The starting design is a 73-residue minibinder that lays two helices against a Holliday junction resolvase from a Candidatus Pacearchaeota archaeon.

Target sequence: MIIHLGHLPDRDLSPNKRLHHMKLYKAKDAAKELAIAKIREQGRPKQPLDWAHIAITWVAKDKRRRDIDNLMASMKPYLDALVAEGVIADDSADHVTYSLRYERGTQEDTIIEINEEGRG

Starting design: NPPPALPKLEREIKIFITYVIRMMEKIAEAMEEVEKGKKDKKEGEEEIKAMIIAFIKITIPYLKYLLRLLKKA

A model of the two together, with the target as the first chain:
Amino acid sequence: MIIHLGHLPDRDLSPNKRLHHMKLYKAKDAAKELAIAKIREQGRPKQPLDWAHIAITWVAKDKRRRDIDNLMASMKPYLDALVAEGVIADDSADHVTYSLRYERGTQEDTIIEINEEGRG
Amino acid sequence: NPPPALPKLEREIKIFITYVIRMMEKIAEAMEEVEKGKKDKKEGEEEIKAMIIAFIKITIPYLKYLLRLLKKA
């Protein structure tokens, strides 16, 4: 399963932003709602995957400096949507592994690839 | 059963419309709660402002993405 968000995570989701609690909560909620809509339209497995490898690729078109750990922290609403919509059973350490890649390109995107293979 | 496959552009437009409706419903509900006195007015207005800002900040990049898809179609 591959999800293209078509953009980078909202900068308000970054741990580097010092947001009021309510503003951060609503930014997370809006991101999660968009991800839910995408999952519902793209389809999901018949049963939630008990284990998954999740490959995340961020594609930026500007020259801004970005730390991968801050980008990964911004992904929490999208990972929560995967659990909430039954793509994966759980996102705890016993259920998922991650690979993270940052690239520069001509079109902004966040690519989330969910695979059941590769449990090591 | 998963939904039938849709052309990518049609699927992405449906996703956007569904998301916009959902978010506008949540904002309208929050406004109604303030008007009915179910929430502190100042706190409720801060919540509504935060919801609108979050909605705009997600919607603008997604609209740019849809525009890119339309130019390819």

Binder helix 1 follows the target helix from D29 to Q42, mixing nonpolar contacts with salt bridges. Helix 2 runs from target M22 and K26 to the loops carrying H7, D10 and Q107. All structures and outcomes here are computed, with no experimental test behind them. Each variant is compared with the reference, meaning the best design so far.

## Variant 1: I15L, Y65L

Together, I15L and Y65L are predicted to weaken binding greatly. In the reference, binder I15 rests against target A37, K38 and E41, and binder Y65 against target G6. The variant has no reliable placement, so contacts cannot show which leucine is responsible.

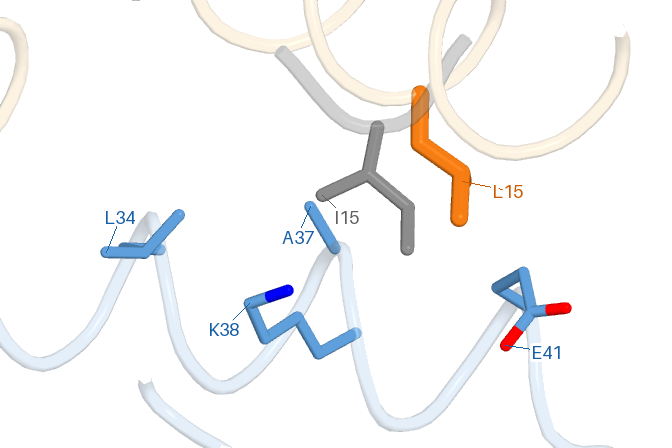
I15L beside target L34, A37, K38 and E41, with the old side chain gray, the new one orange and target residues blue. The close-ups each come from a single predicted structure, whose polar contacts are dashed; some don't hold up in repeat predictions, and the text doesn't count them.

## Variant 2: I15V

With I15V, predicted binding is improved. Valine keeps the contacts with target A37, K38 and E41, and binder T18 now reaches A37, although binder K14 loses its salt bridge to E41. The smaller side chain may let helix 1 settle more snugly. I15V is carried forward.

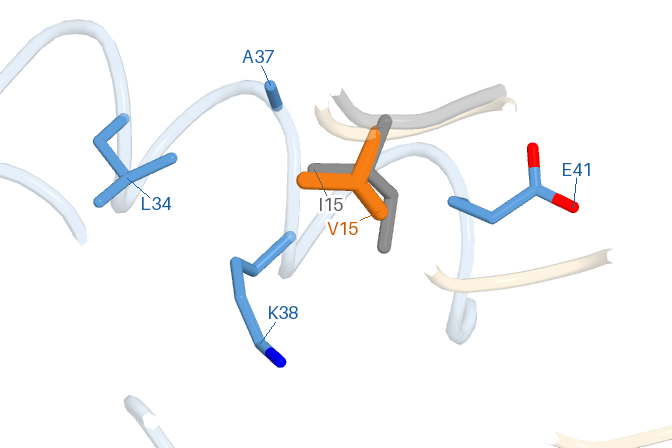
I15V beside target L34, A37, K38 and E41.

## Variant 3: E12A, K26R

E12A with K26R makes the design far less likely to bind, by the model. Both helix 1 positions form salt bridges in the reference, E12 with target K38 and K26 with target D29 and E33. No dependable pose emerges. Arginine keeps its position's charge while alanine removes one, making E12A the likelier cause, though this pair cannot separate them.

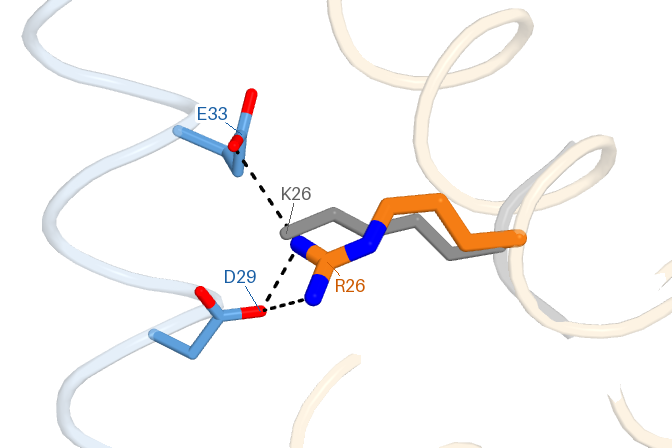
Binder K26R near target D29 and E33.

## Variant 4: E47Q, K57F

The helix 2 substitutions E47Q and K57F are predicted to impair binding. Q47 still touches target M22 but loses the salt bridge to target K26. F57 gives up the bridge to target D12 and only grazes D10. Losing both charge pairs plausibly explains the decline.

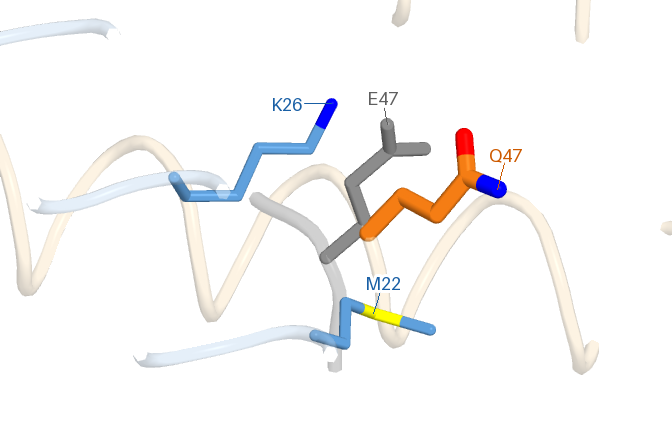
E47Q near target M22 and K26.

## Variant 5: R68K

Predicted binding is sharply reduced by R68K. Near the end of helix 2, arginine hydrogen-bonds to the backbone of target G6 and E108 and leans on Q107, whereas lysine holds no lasting contact. Binder P61, Y65 and K72 also lose their loop contacts. Positive charge alone seems insufficient to anchor this end.

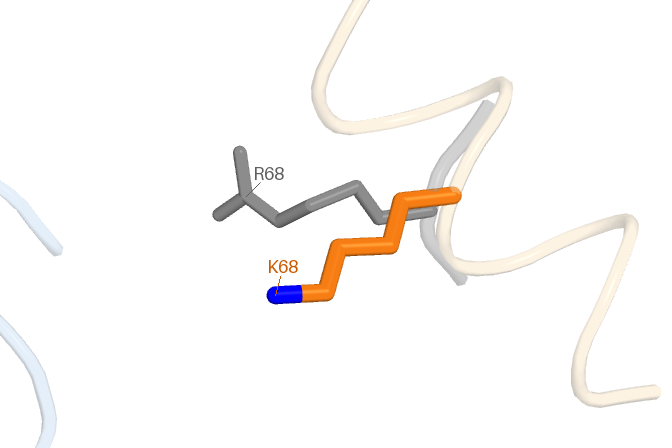
R68K, with the old binder laid onto the new pose and no target residue close enough to draw.

## Variant 6: P61K, R68W

Combining P61K and R68W is predicted to strengthen binding. K61 touches target H7 as proline did, and W68 lies against target Q107 without arginine's backbone hydrogen bonds. Binder K57 gains a salt bridge to target D10. Removing proline may regularize helix 2, and tryptophan offers a broad packing surface, but neither can be credited alone. Both join the reference.

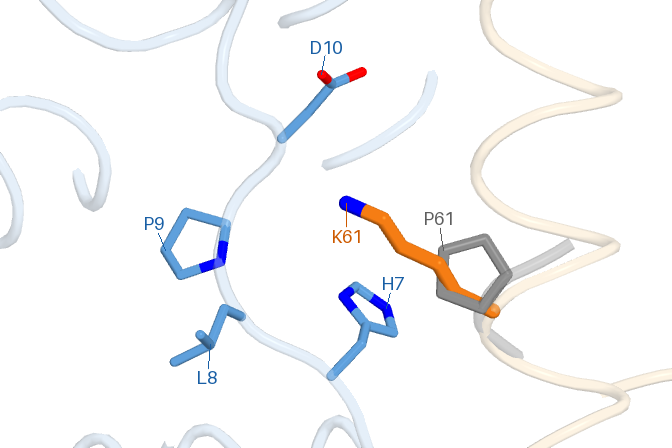
P61K beside target H7, L8, P9 and D10.

## Variant 7: A50E

A50E leaves predicted binding essentially unchanged. This helix 2 glutamate keeps alanine's contacts with target K23 and K26, reaches M22 and forms a salt bridge with K23. An exposed charge pair may barely repay the cost of shedding water. The reference keeps A50.

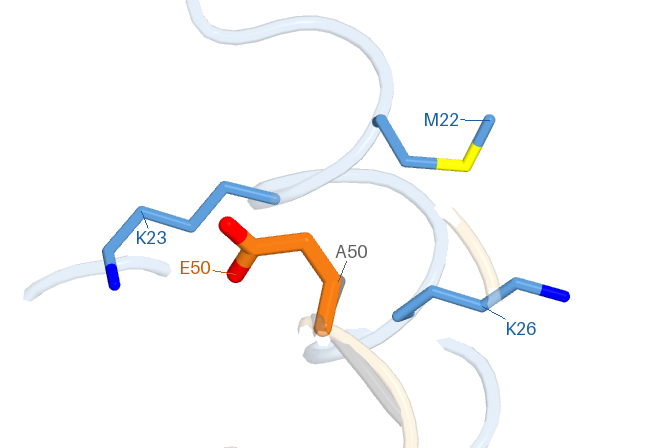
A50E near target M22, K23 and K26.

## Variant 8: E43W, A54E

By the model, the variant carrying E43W and A54E is less likely to bind. W43 makes new contacts with target K26 and D29. However, binder position 54, formerly a lightly touching alanine, now puts a negative charge near target D10 and D12, and binder A50 and M51 lose contact with target K26. Repulsion and displaced packing may outweigh the additions.

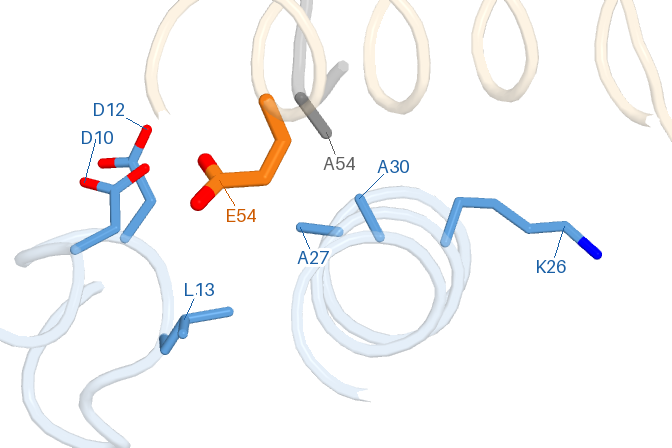
A54E among target D10, D12, K26, A27 and A30.

## Variant 9: E12G

E12G alone is predicted to impair binding severely. It removes the carboxylate that pairs with target K38, and the binder cannot be placed with confidence. Glycine may also destabilize helix 1, but the similar outcome of the variant containing E12A suggests that the salt bridge matters.

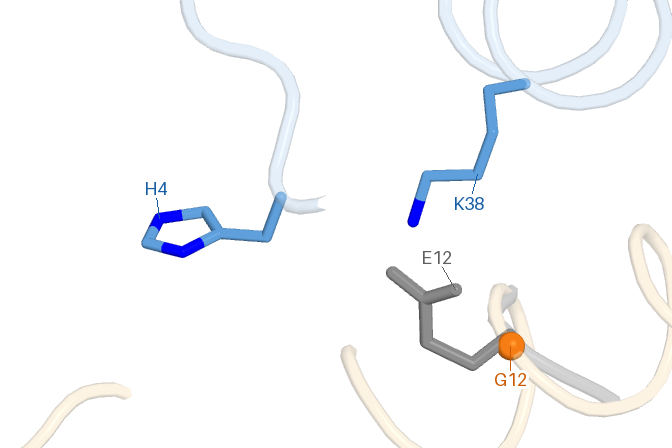
E12G, with the variant laid onto the earlier design's pose, near target H4 and K38.

## Variant 10: W68Q

W68Q is predicted to weaken binding. Glutamine still touches target Q107, but presumably offers less surface than the indole ring. Further along helix 2, K57 loses its salt bridge to target D10.

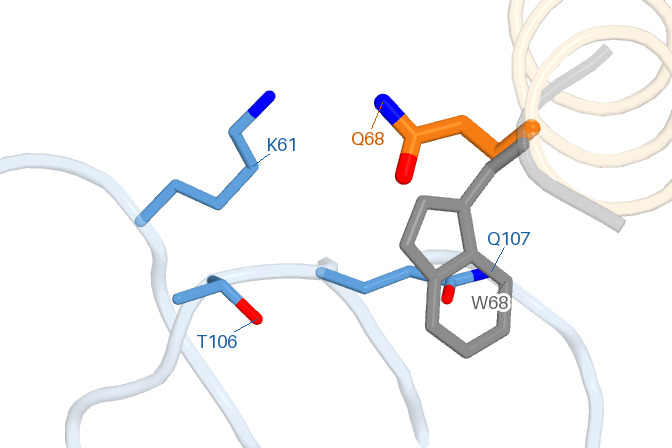
W68Q near target K61, T106 and Q107.

## Variant 11: K8Q, E43Q

With K8Q and E43Q, predicted binding stays about the same. Neither binder position has a persistent target contact in the reference. Afterwards Q8 remains free and Q43 merely brushes target M22, so little changes at the interface. Neither substitution is kept.

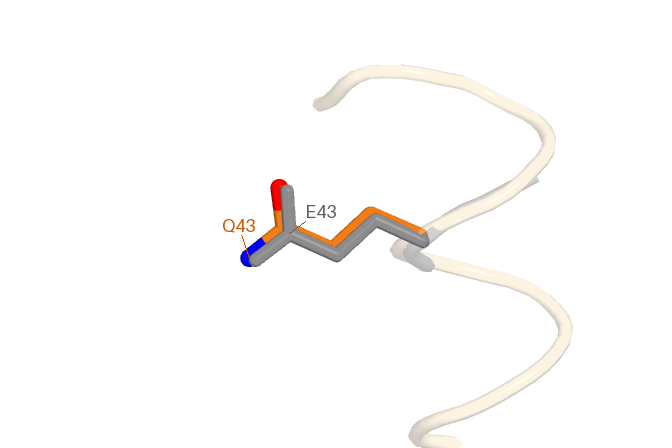
E43Q, with no target residue close enough to draw.

## Variant 12: E43K, W68R

Pairing E43K with W68R reduces predicted binding. K43 only skims target M22. R68 keeps the contact with target Q107 and hydrogen-bonds to the E108 backbone. Binder I58 and K72 gain contacts too, while binder K57 loses its bridge to target D10. That loss may contribute, but these mixed changes give no clear explanation.

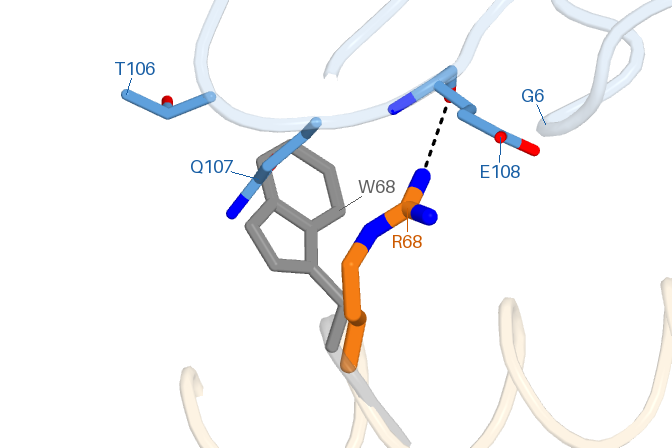
W68R near target G6, T106, Q107 and E108.

## Variant 13: Y19F, Y62Q

Y19F plus Y62Q is predicted to improve binding. On helix 1, F19 covers target E33 and L34 as tyrosine did. On helix 2, Q62 retains the contact with target L34 and the hydrogen bond to K38, while adding hydrogen bonds to H7 and the L5 backbone. Binder K8 also engages target H4. The richer polar network is a plausible cause, although neither substitution is tested alone. Both are carried forward.

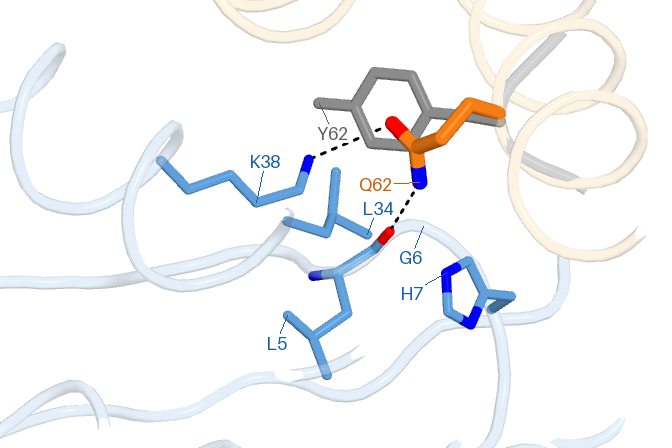
Y62Q among target L5, G6, H7, L34 and K38.

## Variant 14: F19L, R22Q

Predicted binding is reduced when F19L accompanies R22Q. L19 still meets target E33 and L34. Q22 trades arginine's salt bridge with target E33 for hydrogen bonds to E33 and R40, and binder M23 loses contact with E33. Neutral hydrogen bonds may not replace a charge pair here, and losing the aromatic ring could also count.

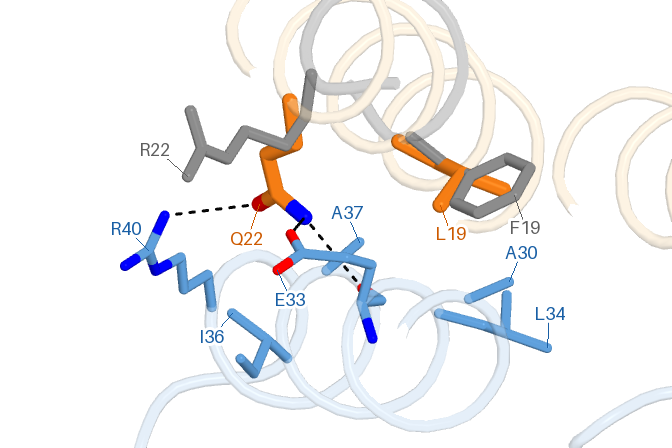
F19L and R22Q beside target A30, E33, L34, A37 and R40.

## Variant 15: A50E, W68R

A50E together with W68R is about as likely to bind as the reference, by the model. E50 again bridges to target K23. R68 exchanges packing against target Q107 for backbone hydrogen bonds to G6 and E108, and binder Y65 loses contact with Q107. Gains and losses appear to balance, and the reference stands.

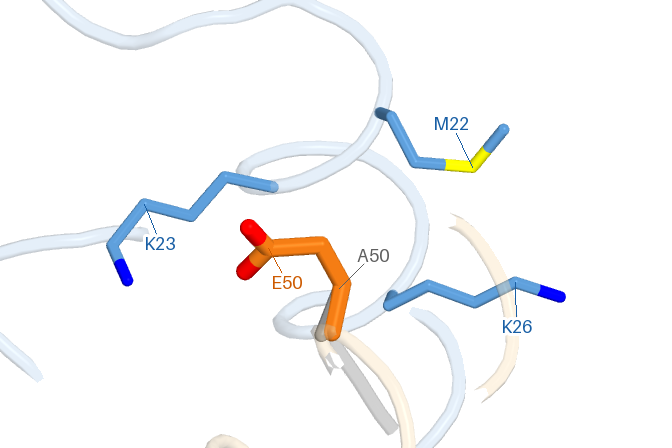
A50E beside target M22, K23 and K26.

## Variant 16: W68R

On its own, W68R has no appreciable effect on predicted binding. Arginine touches target Q107 and bonds to the E108 backbone, and binder K72 gains a hydrogen bond to Q107. Meanwhile binder K8 loses its hydrogen bond to target H4, and binder Y65 its contact with Q107. In this background, arginine and tryptophan seem to be comparable anchors. W68 stays.

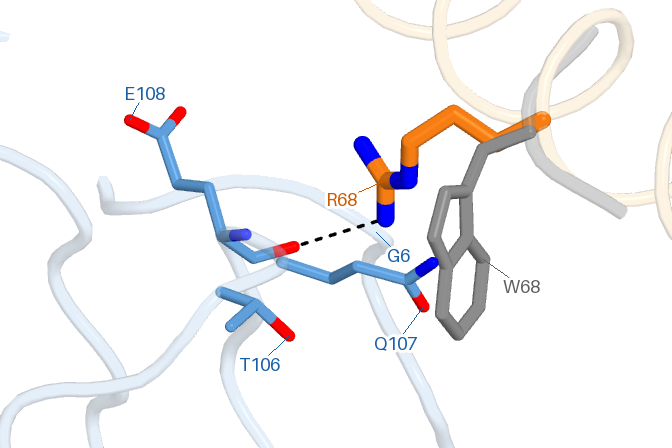
W68R beside target G6, T106, Q107 and E108.

## The final design and what the target favors

The best design is variant 13, which carries I15V, Y19F, P61K, Y62Q and R68W. Its predicted binding is greatly improved over the start, and its interface is modelled with confidence.

Final sequence: NPPPALPKLEREIKVFITFVIRMMEKIAEAMEEVEKGKKDKKEGEEEIKAMIIAFIKITIKQLKYLLWLLKKA

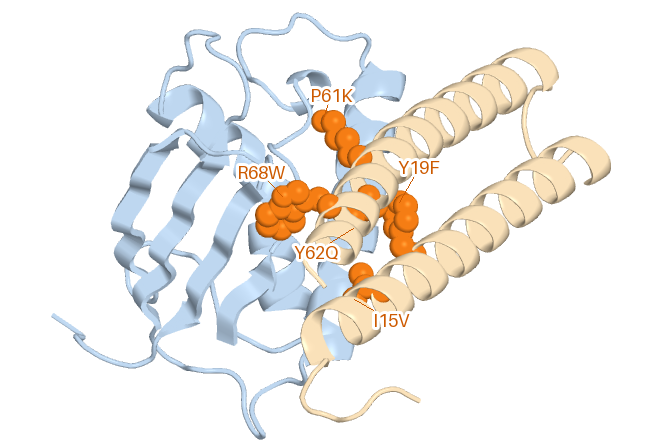
The final complex, with the target pale blue, the binder pale orange and side chains that differ from the start as orange spheres.

On binder helix 1, the predictions favor nonpolar packing flanked by complementary charges. Compact V15 sits against target A37, K38 and E41, and aromatic F19 against E33 and L34. Around them, acidic E12 pairs with target K38, while basic R22 and K26 face the target's acidic D29/E33 patch.

On helix 2, they favor an acid at 47 for target K26, a base at 57 for target D10 and D12, and a small residue at 54. Lysine at 61 and hydrogen-bonding glutamine at 62 suit the target's H7 loop, though each arrives with a second substitution. Position 68 does best with a large, flat-ended side chain, tryptophan or arginine, beside target Q107.

The predictions argue most directly against glycine at binder position 12 and lysine or glutamine at 68. Paired substitutions also caution against neutralizing 22, 47 or 57, placing an acid at 54, or using leucine at both 15 and 65. An added salt bridge, as at position 50, need not improve predicted binding.